The starting design is a nanobody that sits along a strand of its target, the hydrogenase maturation factor HypA from Methylococcales.

Target sequence: MHELSLCEDLLDQVKNLARQHQATKVASITVKIGVLSGVEPLLLQSAFEINRVDTIADGAVLIIERQAAQIVCEQCGIESEVPANRLYCPVCQSRDTRLTAGSEMILERLELDTLA

Starting nanobody: QVQLVESGGGLVQPGGSLRLSCAASGFIFGISSMGWYRQAPGKQRELVARFYRDGRTDYADSVKGRFTISGDNAKNTVYLQMNSLKPEDTAVYYCNAEERLRGRHVLSLYYWGQGTQVTVSS

Backbone model:
């Protein structure tokens, strides 16, 4: 499953960061999921519930934030938030656009405990 | 080892003052901001004040004019001067420090202290 492998990679990254900083526990993990990323939030959550067991992230809350598609228009230069199925400039109606956000899953935030 | 050492909490009468301090150590990339949050029983943890490395500050509306946050970047230490204290300020106050990792995307690492009790009571 695509989301299972993504979750494994995410947790490997989280575990490495926590070890580097000698954290004792991960309290929360925040990811942004782009609407064009192909990542299904519910499947990622399910994969997380499986993969967190017996790790420093066991008991962590996974927080998933959705990220809309964003474009820059190559004709007028305006940046816009757009529907995932209509990647054209809403100002000048040009289809000559470049996607600037919405295609990735991004690790945005970790909350770490420093318990004595 | 990352450490946050909080001090300055206690019991005070309404209208009184307290000064909290928090010293941070063990960070790899340096601290981009430090702040104070508080949590009263049965309520969610809320921001009180935050101090940024560039000197900017943020305050919750409920403490503006009464609380002052300041910092010493060389010592990785933040202070919260709390004046004109009210019973509704009673809470556990938590130090929080942010470390930002810059790459293709900015990743924020937040670290929480153990908390110090502030009680404002007659």
């Amino acid at each position: 499953m695509h989301e299972l492998s993504l979750c494994e990679d995410l947790l490997d990254q989280v575990k490495n960061l926590a070890r580097q900083h000698q954290a004792t526990k991960v309290a929360s993990i925040t990811v942004k999921i782009g609407v064009l990323s192909g990542v299904e939030p519910l499947l990622l959550q399910s994969a997380f519930e499986i993969n967190r067991v017996d790790t420093i992230a066991d008991g962590a809350v996974l927080i998933i934030e959705r990220q809309a598609a964003q474009i820059v228009c190559e004709q007028c230069g305006i940046e816009s938030e757009v529907p995932a199925n209509r990647l054209y400039c809403p100002v000048c109606q040009s289809r000559d656009t470049r996607l600037t956000a919405g295609s990735e899953m991004i690790l945005e935030r970790l909350e770490l405990d420093t318990l004595a | 080892q990352v450490q946050l050492v909080e001090s300055g909490g206690g019991l005070v009468q309404p209208g009184g003052s307290l000064r909290l301090s928090c010293a941070a150590s063990g960070f790899i990339f340096g601290i981009s901001s430090m702040g104070w949050y508080r949590q009263a029983p049965g309520k969610q943890r809320e921001l009180v004040a935050r101090f940024y490395r560039d000197g900017r500050t943020d305050y919750a509306d409920s403490v503006k004019g009464r609380f002052t946050i300041s910092g010493d970047n060389a010592k990785n230490t933040v202070y919260l001067q709390m004046n004109s204290l009210k019973p509704e300020d009673t809470a556990v106050y938590y130090c929080n420090a942010e470390e930002r990792l810059r790459g293709r995307h900015v990743l924020s690492l937040y670290y929480w202290g153990q908390g110090t009790q502030v009680t404002v009571s007659s």

All structures here are predicted, and effects on binding are computed from them rather than measured. Numbering is sequential along each chain, and residues belong to the nanobody unless marked as the target's.

In CDR3, Ser108 and Tyr110 pair backbone to backbone with target Glu108, Leu110 and Leu112, and framework Trp112 extends the pairing. Leu107, Leu109 and Tyr111 rest their side chains along this stretch, while Arg104 forms a salt bridge with target Glu104. On a neighboring helix, target His21 meets Leu109, Tyr111, Glu99 and the CDR1 residues Ile28 and Phe29.

What happens in the first round, with glutamate in place of Ile28, phenylalanine in place of Leu107 and lysine in place of Tyr110?

Result: The variant is strongly disfavored by the calculation. The old side chains touch both the helix and the strand, with Tyr110 lying against target Arg109 and Glu111. No reliable pose emerges, so the new contacts are unknown.

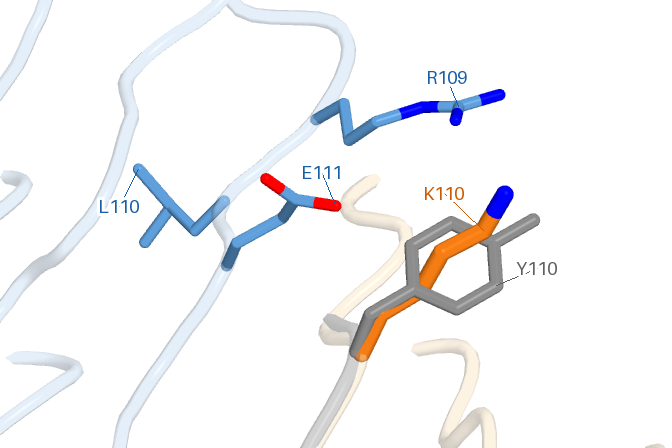
Lysine (orange) in place of Tyr110 (gray) is laid onto the earlier pose beside target Arg109, Leu110 and Glu111 (blue). These views use one predicted model apiece and draw its polar contacts as dashes; the discussion ignores those that don't recur across predictions.

How does the starting design respond to glutamine in place of Leu107 and threonine in place of Ser108?

Result: It is predicted to bind far more weakly. A polar amide may be a poor substitute for leucine against target Leu107, but the modelled complex is too uncertain to show this.

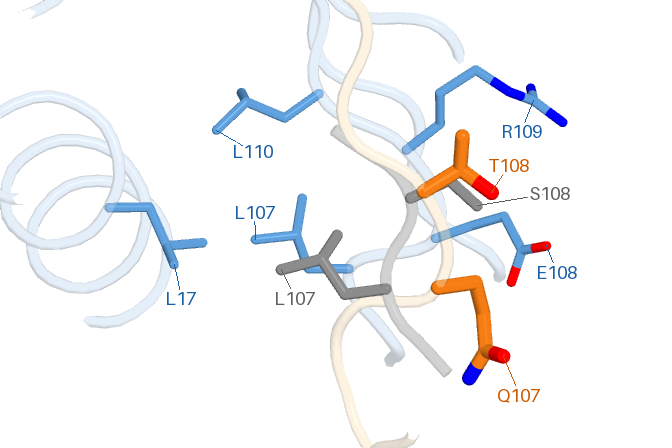
Glutamine in place of Leu107 and threonine in place of Ser108 appear with target Leu17 and Leu107 to Leu110.

What about lysine in place of Leu107, tyrosine in place of Leu109 and tryptophan in place of Tyr111?

Result: This is a much poorer predicted binder. Leu109 and Tyr111 both touch target His21, where larger rings might be crowded. With no dependable pose, that remains a guess.

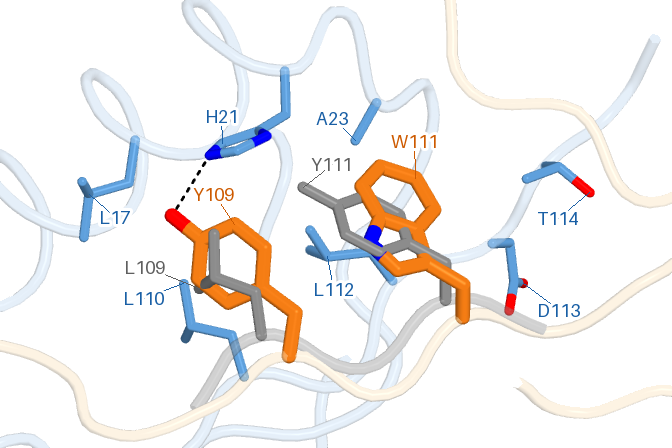
Tryptophan in place of Tyr111 and tyrosine in place of Leu109 are shown near target His21, Leu110, Leu112 and Thr114.

What follows from leucine in place of Arg104, tyrosine in place of Val106, isoleucine in place of Ser108 and glutamate in place of Tyr111?

Result: The set is predicted to be very harmful, and the starting design stands. The salt-bridging arginine is gone, as is the ring against target His21, Leu112 and Thr114. The variant cannot be placed reliably, leaving the cause open.

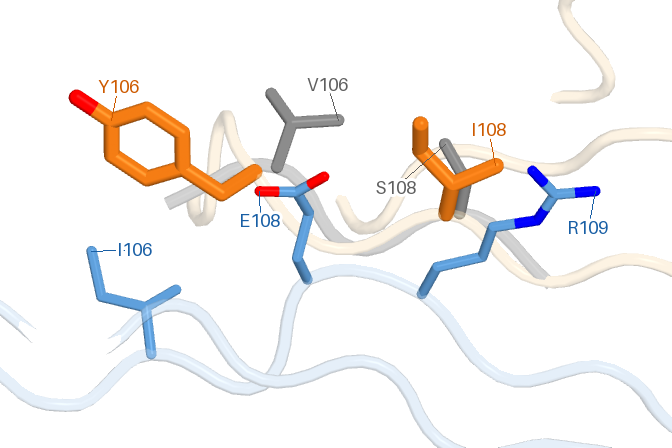
Isoleucine in place of Ser108 and tyrosine in place of Val106 appear beside target Ile106, Glu108 and Arg109.

How do aspartate in place of Phe29 and tryptophan in place of Tyr110 fare?

Result: The pair is favored by the calculation, and both substitutions are carried forward. Trp110 keeps the backbone pairing and lies against target Arg109 and Glu111, perhaps covering their long side chains more fully. Ser108 also comes to touch target Arg109. Asp29 has no stable contact where Phe29 met target His21, and Ile28 leaves the helix. Neither substitution can be credited alone.

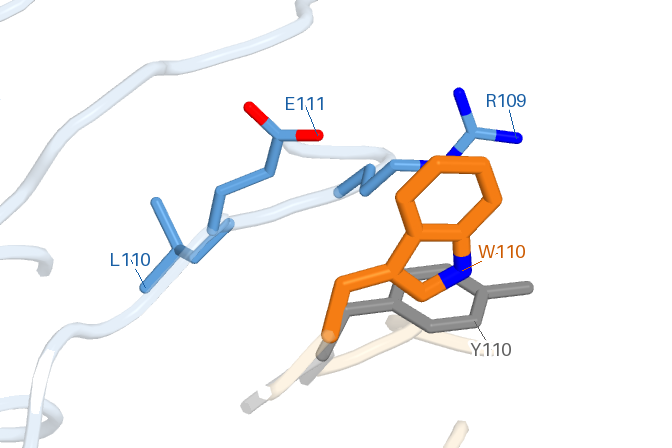
Tryptophan in place of Tyr110 is shown with target Arg109, Leu110 and Glu111.

What is the effect of proline in place of both Arg102 and Val106, isoleucine in place of Leu107 and glutamine in place of Ser108?

Result: The variant is predicted to bind more tightly and becomes the best design so far. Gln108 retains the backbone pairing and adds a hydrogen bond to target Arg109. Ile107 touches only target Leu107, while Leu101 gains contact with target Leu17. The prolines make little or no contact, but may help by stiffening the loop.

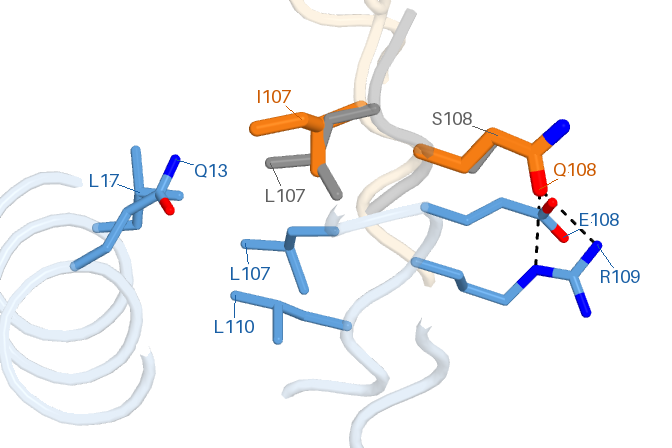
Isoleucine in place of Leu107 and glutamine in place of Ser108 appear with target Leu17, Leu107, Glu108 and Arg109.

Where do asparagine in place of Asp29, aspartate in place of Arg104, leucine in place of Ile107 and threonine in place of Tyr111 lead?

Result: Predicted binding is far weaker. The salt bridge to target Glu104 disappears, and the short Thr111 reaches target Thr114 but no longer target Leu112. Leucine regains its broader contact with the strand, which does not rescue the set.

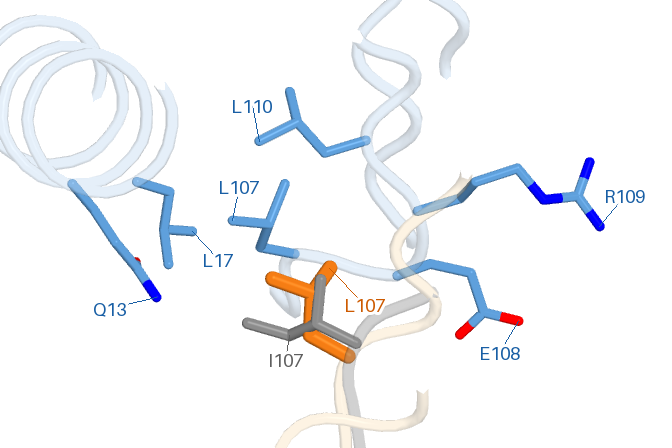
Leucine in place of Ile107 is drawn among target Leu17, Leu107, Glu108 and Arg109.

What comes of threonine in place of both Ile28 and Ser32, with glutamate in place of Arg104?

Result: The combination is predicted to be helpful, and all three substitutions are kept. Thr28 touches target His21, as isoleucine does in the preceding best design, and Thr32 has no lasting contact. Glu104 trades a salt bridge for a like charge near target Glu104, so local contacts do not explain the gain. It may come from the N-terminus, where Gln1 now hydrogen-bonds to target Asp113 and Val2 pairs with the backbone of target Leu115.

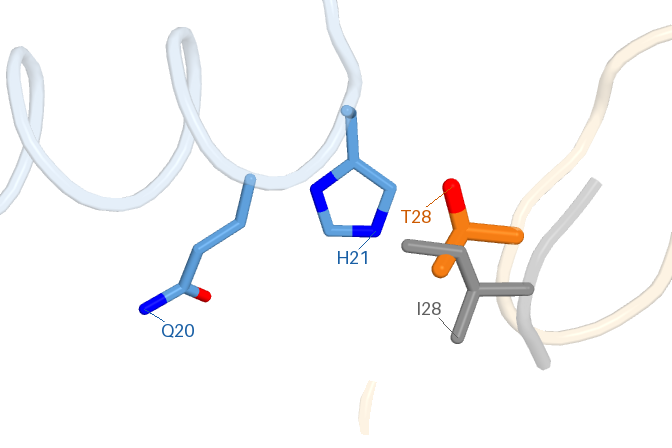
Threonine in place of Ile28 is shown beside target Gln20 and His21.

How does this design take to arginine in place of Pro106, leucine in place of Ile107 and aspartate in place of Tyr111?

Result: The calculation strongly disfavors the change. The nanobody adopts a different pose, with Arg106 forming salt bridges to target Glu111 and Asp113, and Leu107 moving to target His21 and Leu112. Asp111 merely grazes target Arg109. New salt bridges need not make up for a displaced interface.

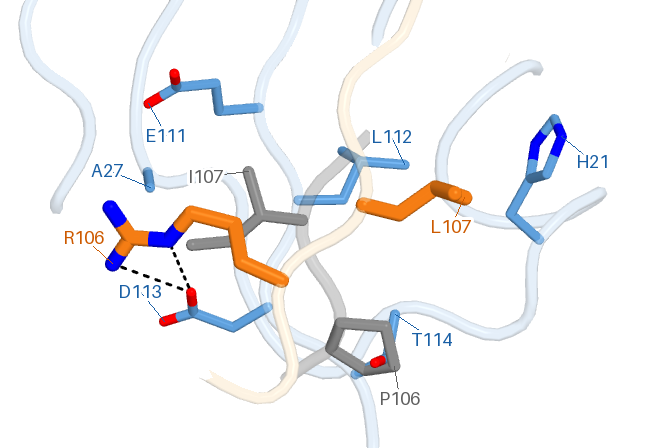
Leucine in place of Ile107 and arginine in place of Pro106 appear near target His21 and Glu111 to Asp113, with the old binder laid onto the new pose.

What if the round brings asparagine in place of both Gln108 and Tyr111, and valine in place of Leu109?

Result: The variant is a poorer predicted binder. Asn108 keeps the backbone pairing but loses target Arg109, Val109 loses target His21 and Leu110, and Asn111 loses target Leu112. Each side chain is shorter than the one it replaces, which suggests that reach matters here.

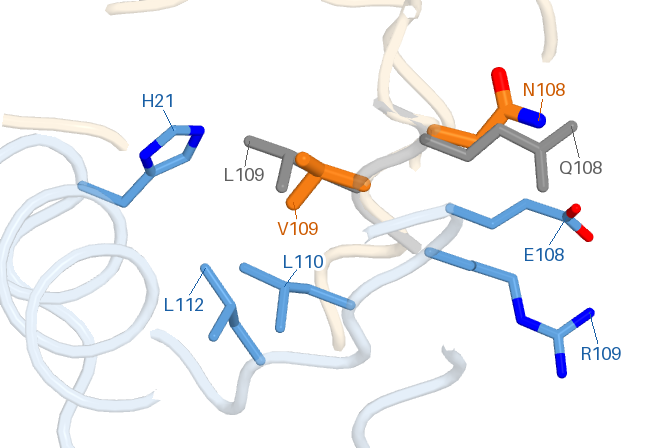
Asparagine in place of Gln108 and valine in place of Leu109 are drawn with target His21, Arg109, Leu110 and Leu112.

What about asparagine in place of Asp29, phenylalanine in place of both Leu109 and Trp110, and arginine in place of Tyr111?

Result: These are predicted to be very harmful together. In the best design so far, Asp29 hydrogen-bonds to target His21, which Asn29 only brushes. The new CDR3 residues keep the old partners and even add some, but the N-terminal bonds to target Asp113 and Leu115 are lost. Those losses may outweigh the additions.

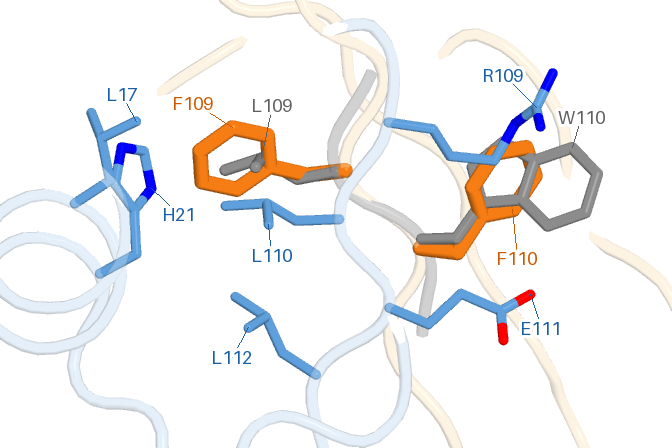
Phenylalanine in place of both Trp110 and Leu109 appears with target Leu17, His21 and Arg109 to Leu112.

How do isoleucine in place of Thr28, histidine in place of Asp29, glutamine in place of Glu99 and methionine in place of Leu109 compare?

Result: The design is predicted to bind much more weakly. Positions 28, 29 and 109 all let go of target His21, while position 99 still only skims it. Gln1 and Tyr111 pick up that histidine, apparently without compensating.

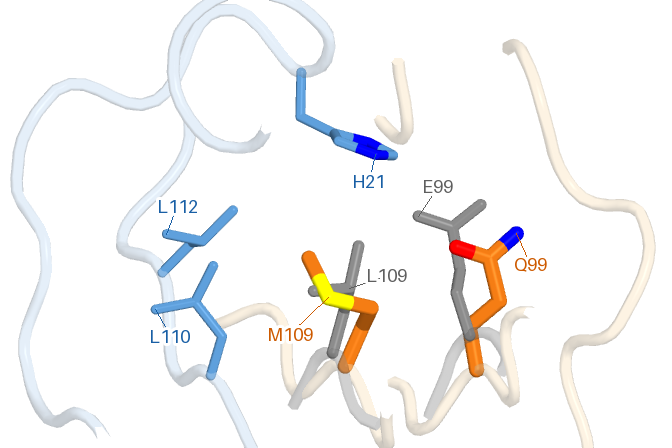
Methionine in place of Leu109 and glutamine in place of Glu99 are shown with target His21, Leu110 and Leu112.

What happens with tryptophan in place of Thr28, serine in place of Asp29 and asparagine in place of Leu101?

Result: This round is disfavored by the calculation. All three old residues contact target His21. Now Trp28 finds no consistent partner, Ser29 hardly reaches the histidine, and Asn101 rests on target Leu17. A new hydrogen bond from Glu99 to target His21 seems insufficient to offset this.

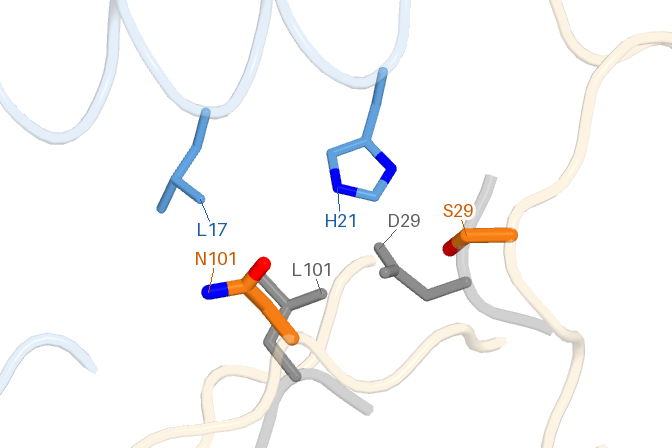
Asparagine in place of Leu101 and serine in place of Asp29 appear beside target Leu17 and His21.

What is the effect of lysine in place of Asp29, valine in place of Pro106, tyrosine in place of Ile107 and phenylalanine in place of Trp110?

Result: They make a far poorer predicted binder. Tyr107 adds a hydrogen bond to target Gln13, and Phe110 keeps tryptophan's partners with a smaller ring. Val106 stays marginal. Lys29, however, loses target His21, and the N-terminal bonds to target Asp113 and Leu115 break, both plausible costs.

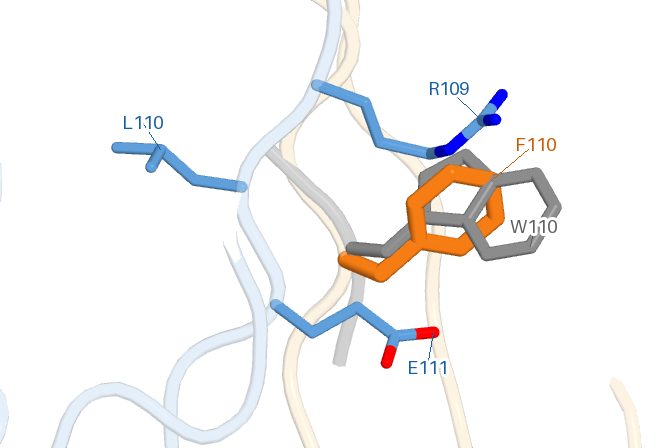
Phenylalanine in place of Trp110 is drawn with target Arg109, Leu110 and Glu111.

How does leucine in place of both Ile107 and Trp110 fare?

Result: Much weaker binding is predicted. Leu107 touches more of the target and Leu110 keeps the same partners, so local contacts offer little explanation. Leucine may cover target Arg109 and Glu111 less well than a flat indole ring. The same N-terminal bonds are also lost.

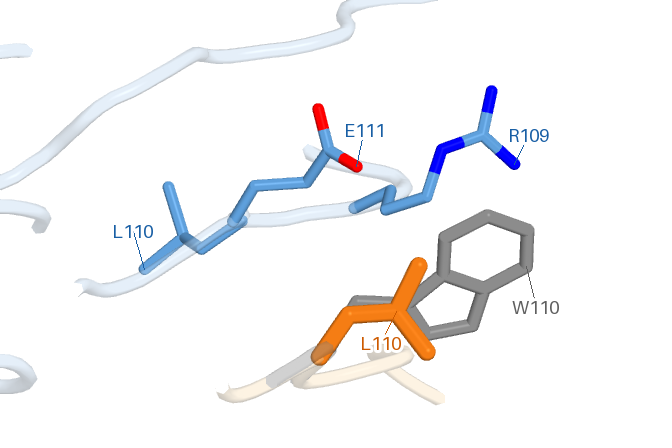
Leucine in place of Trp110 is shown beside target Arg109, Leu110 and Glu111.

What follows from proline in place of Leu101 and tyrosine in place of Ile107?

Result: The pair is heavily disfavored by the calculation. Tyr107 lies against target Leu17, Leu107 and Glu108, but Pro101 gives up target His21. His105 loses its hydrogen bond to target Glu104 and Leu109 loses target Leu112, suggesting that the loop sits differently.

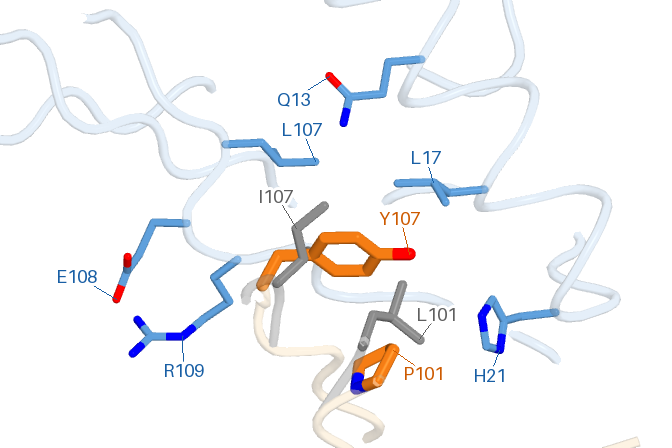
Tyrosine in place of Ile107 and proline in place of Leu101 appear with target Leu17, His21, Leu107 and Glu108.

What comes of tyrosine in place of Thr28 and lysine in place of Pro106?

Result: The substitutions are predicted to be very harmful. Neither new residue holds a contact, whereas Thr28 rests on target His21. Gln1 also loses its hydrogen bonds to target Gln22 and Asp113. The ring may fit poorly beside the helix, or the loop may miss proline's rigidity.

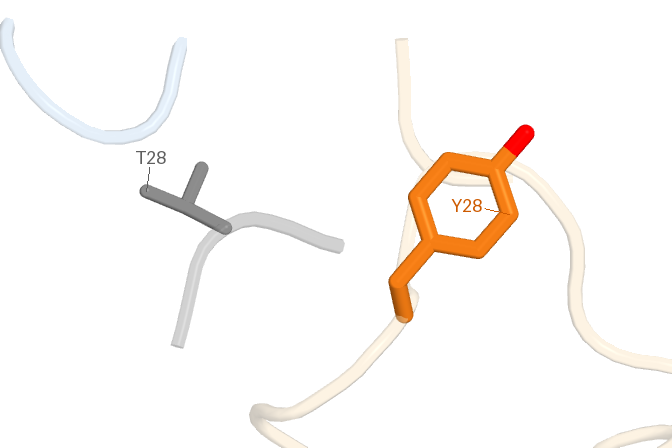
Tyrosine in place of Thr28 is shown with the old binder laid onto the new pose and no target residue near enough to draw.

The best design overall is the one from the eighth round, a far better predicted binder than the start, with a confidently modelled interface. It carries Thr28, Asp29, Thr32, Pro102, Glu104, Pro106, Ile107, Gln108 and Trp110.

Final nanobody: QVQLVESGGGLVQPGGSLRLSCAASGFTDGITSMGWYRQAPGKQRELVARFYRDGRTDYADSVKGRFTISGDNAKNTVYLQMNSLKPEDTAVYYCNAEERLPGEHPIQLWYWGQGTQVTVSS

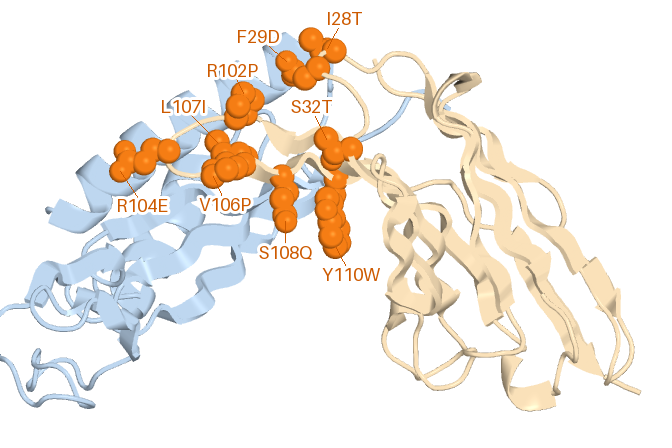
The whole final complex shows the target in pale blue and the binder in pale orange, with side chains that differ from the start as orange spheres.

Against this target, the predictions favor a CDR3 whose positions 108 and 110 pair with the backbone of the target strand. Because substitutions always come in groups, the side-chain preferences are inferences. They point to glutamine at 108 to reach target Arg109, tryptophan at 110 across target Arg109 and Glu111, and isoleucine at 107, leucine at 109 and tyrosine at 111 against the strand's leucines. Around target His21 they favor compact Thr28, hydrogen-bonding Asp29 and hydrophobic Leu101, while the N-terminus holds target Asp113 to Ala116. Prolines suit 102 and 106, and a salt bridge from 104 appears dispensable.

The predictions count against combinations that replace Tyr111, shrink Trp110, put a large ring at 28, place an aromatic or polar residue at 107, or strip partners from target His21. Extra contacts at one position appear to be worth little when these anchors loosen.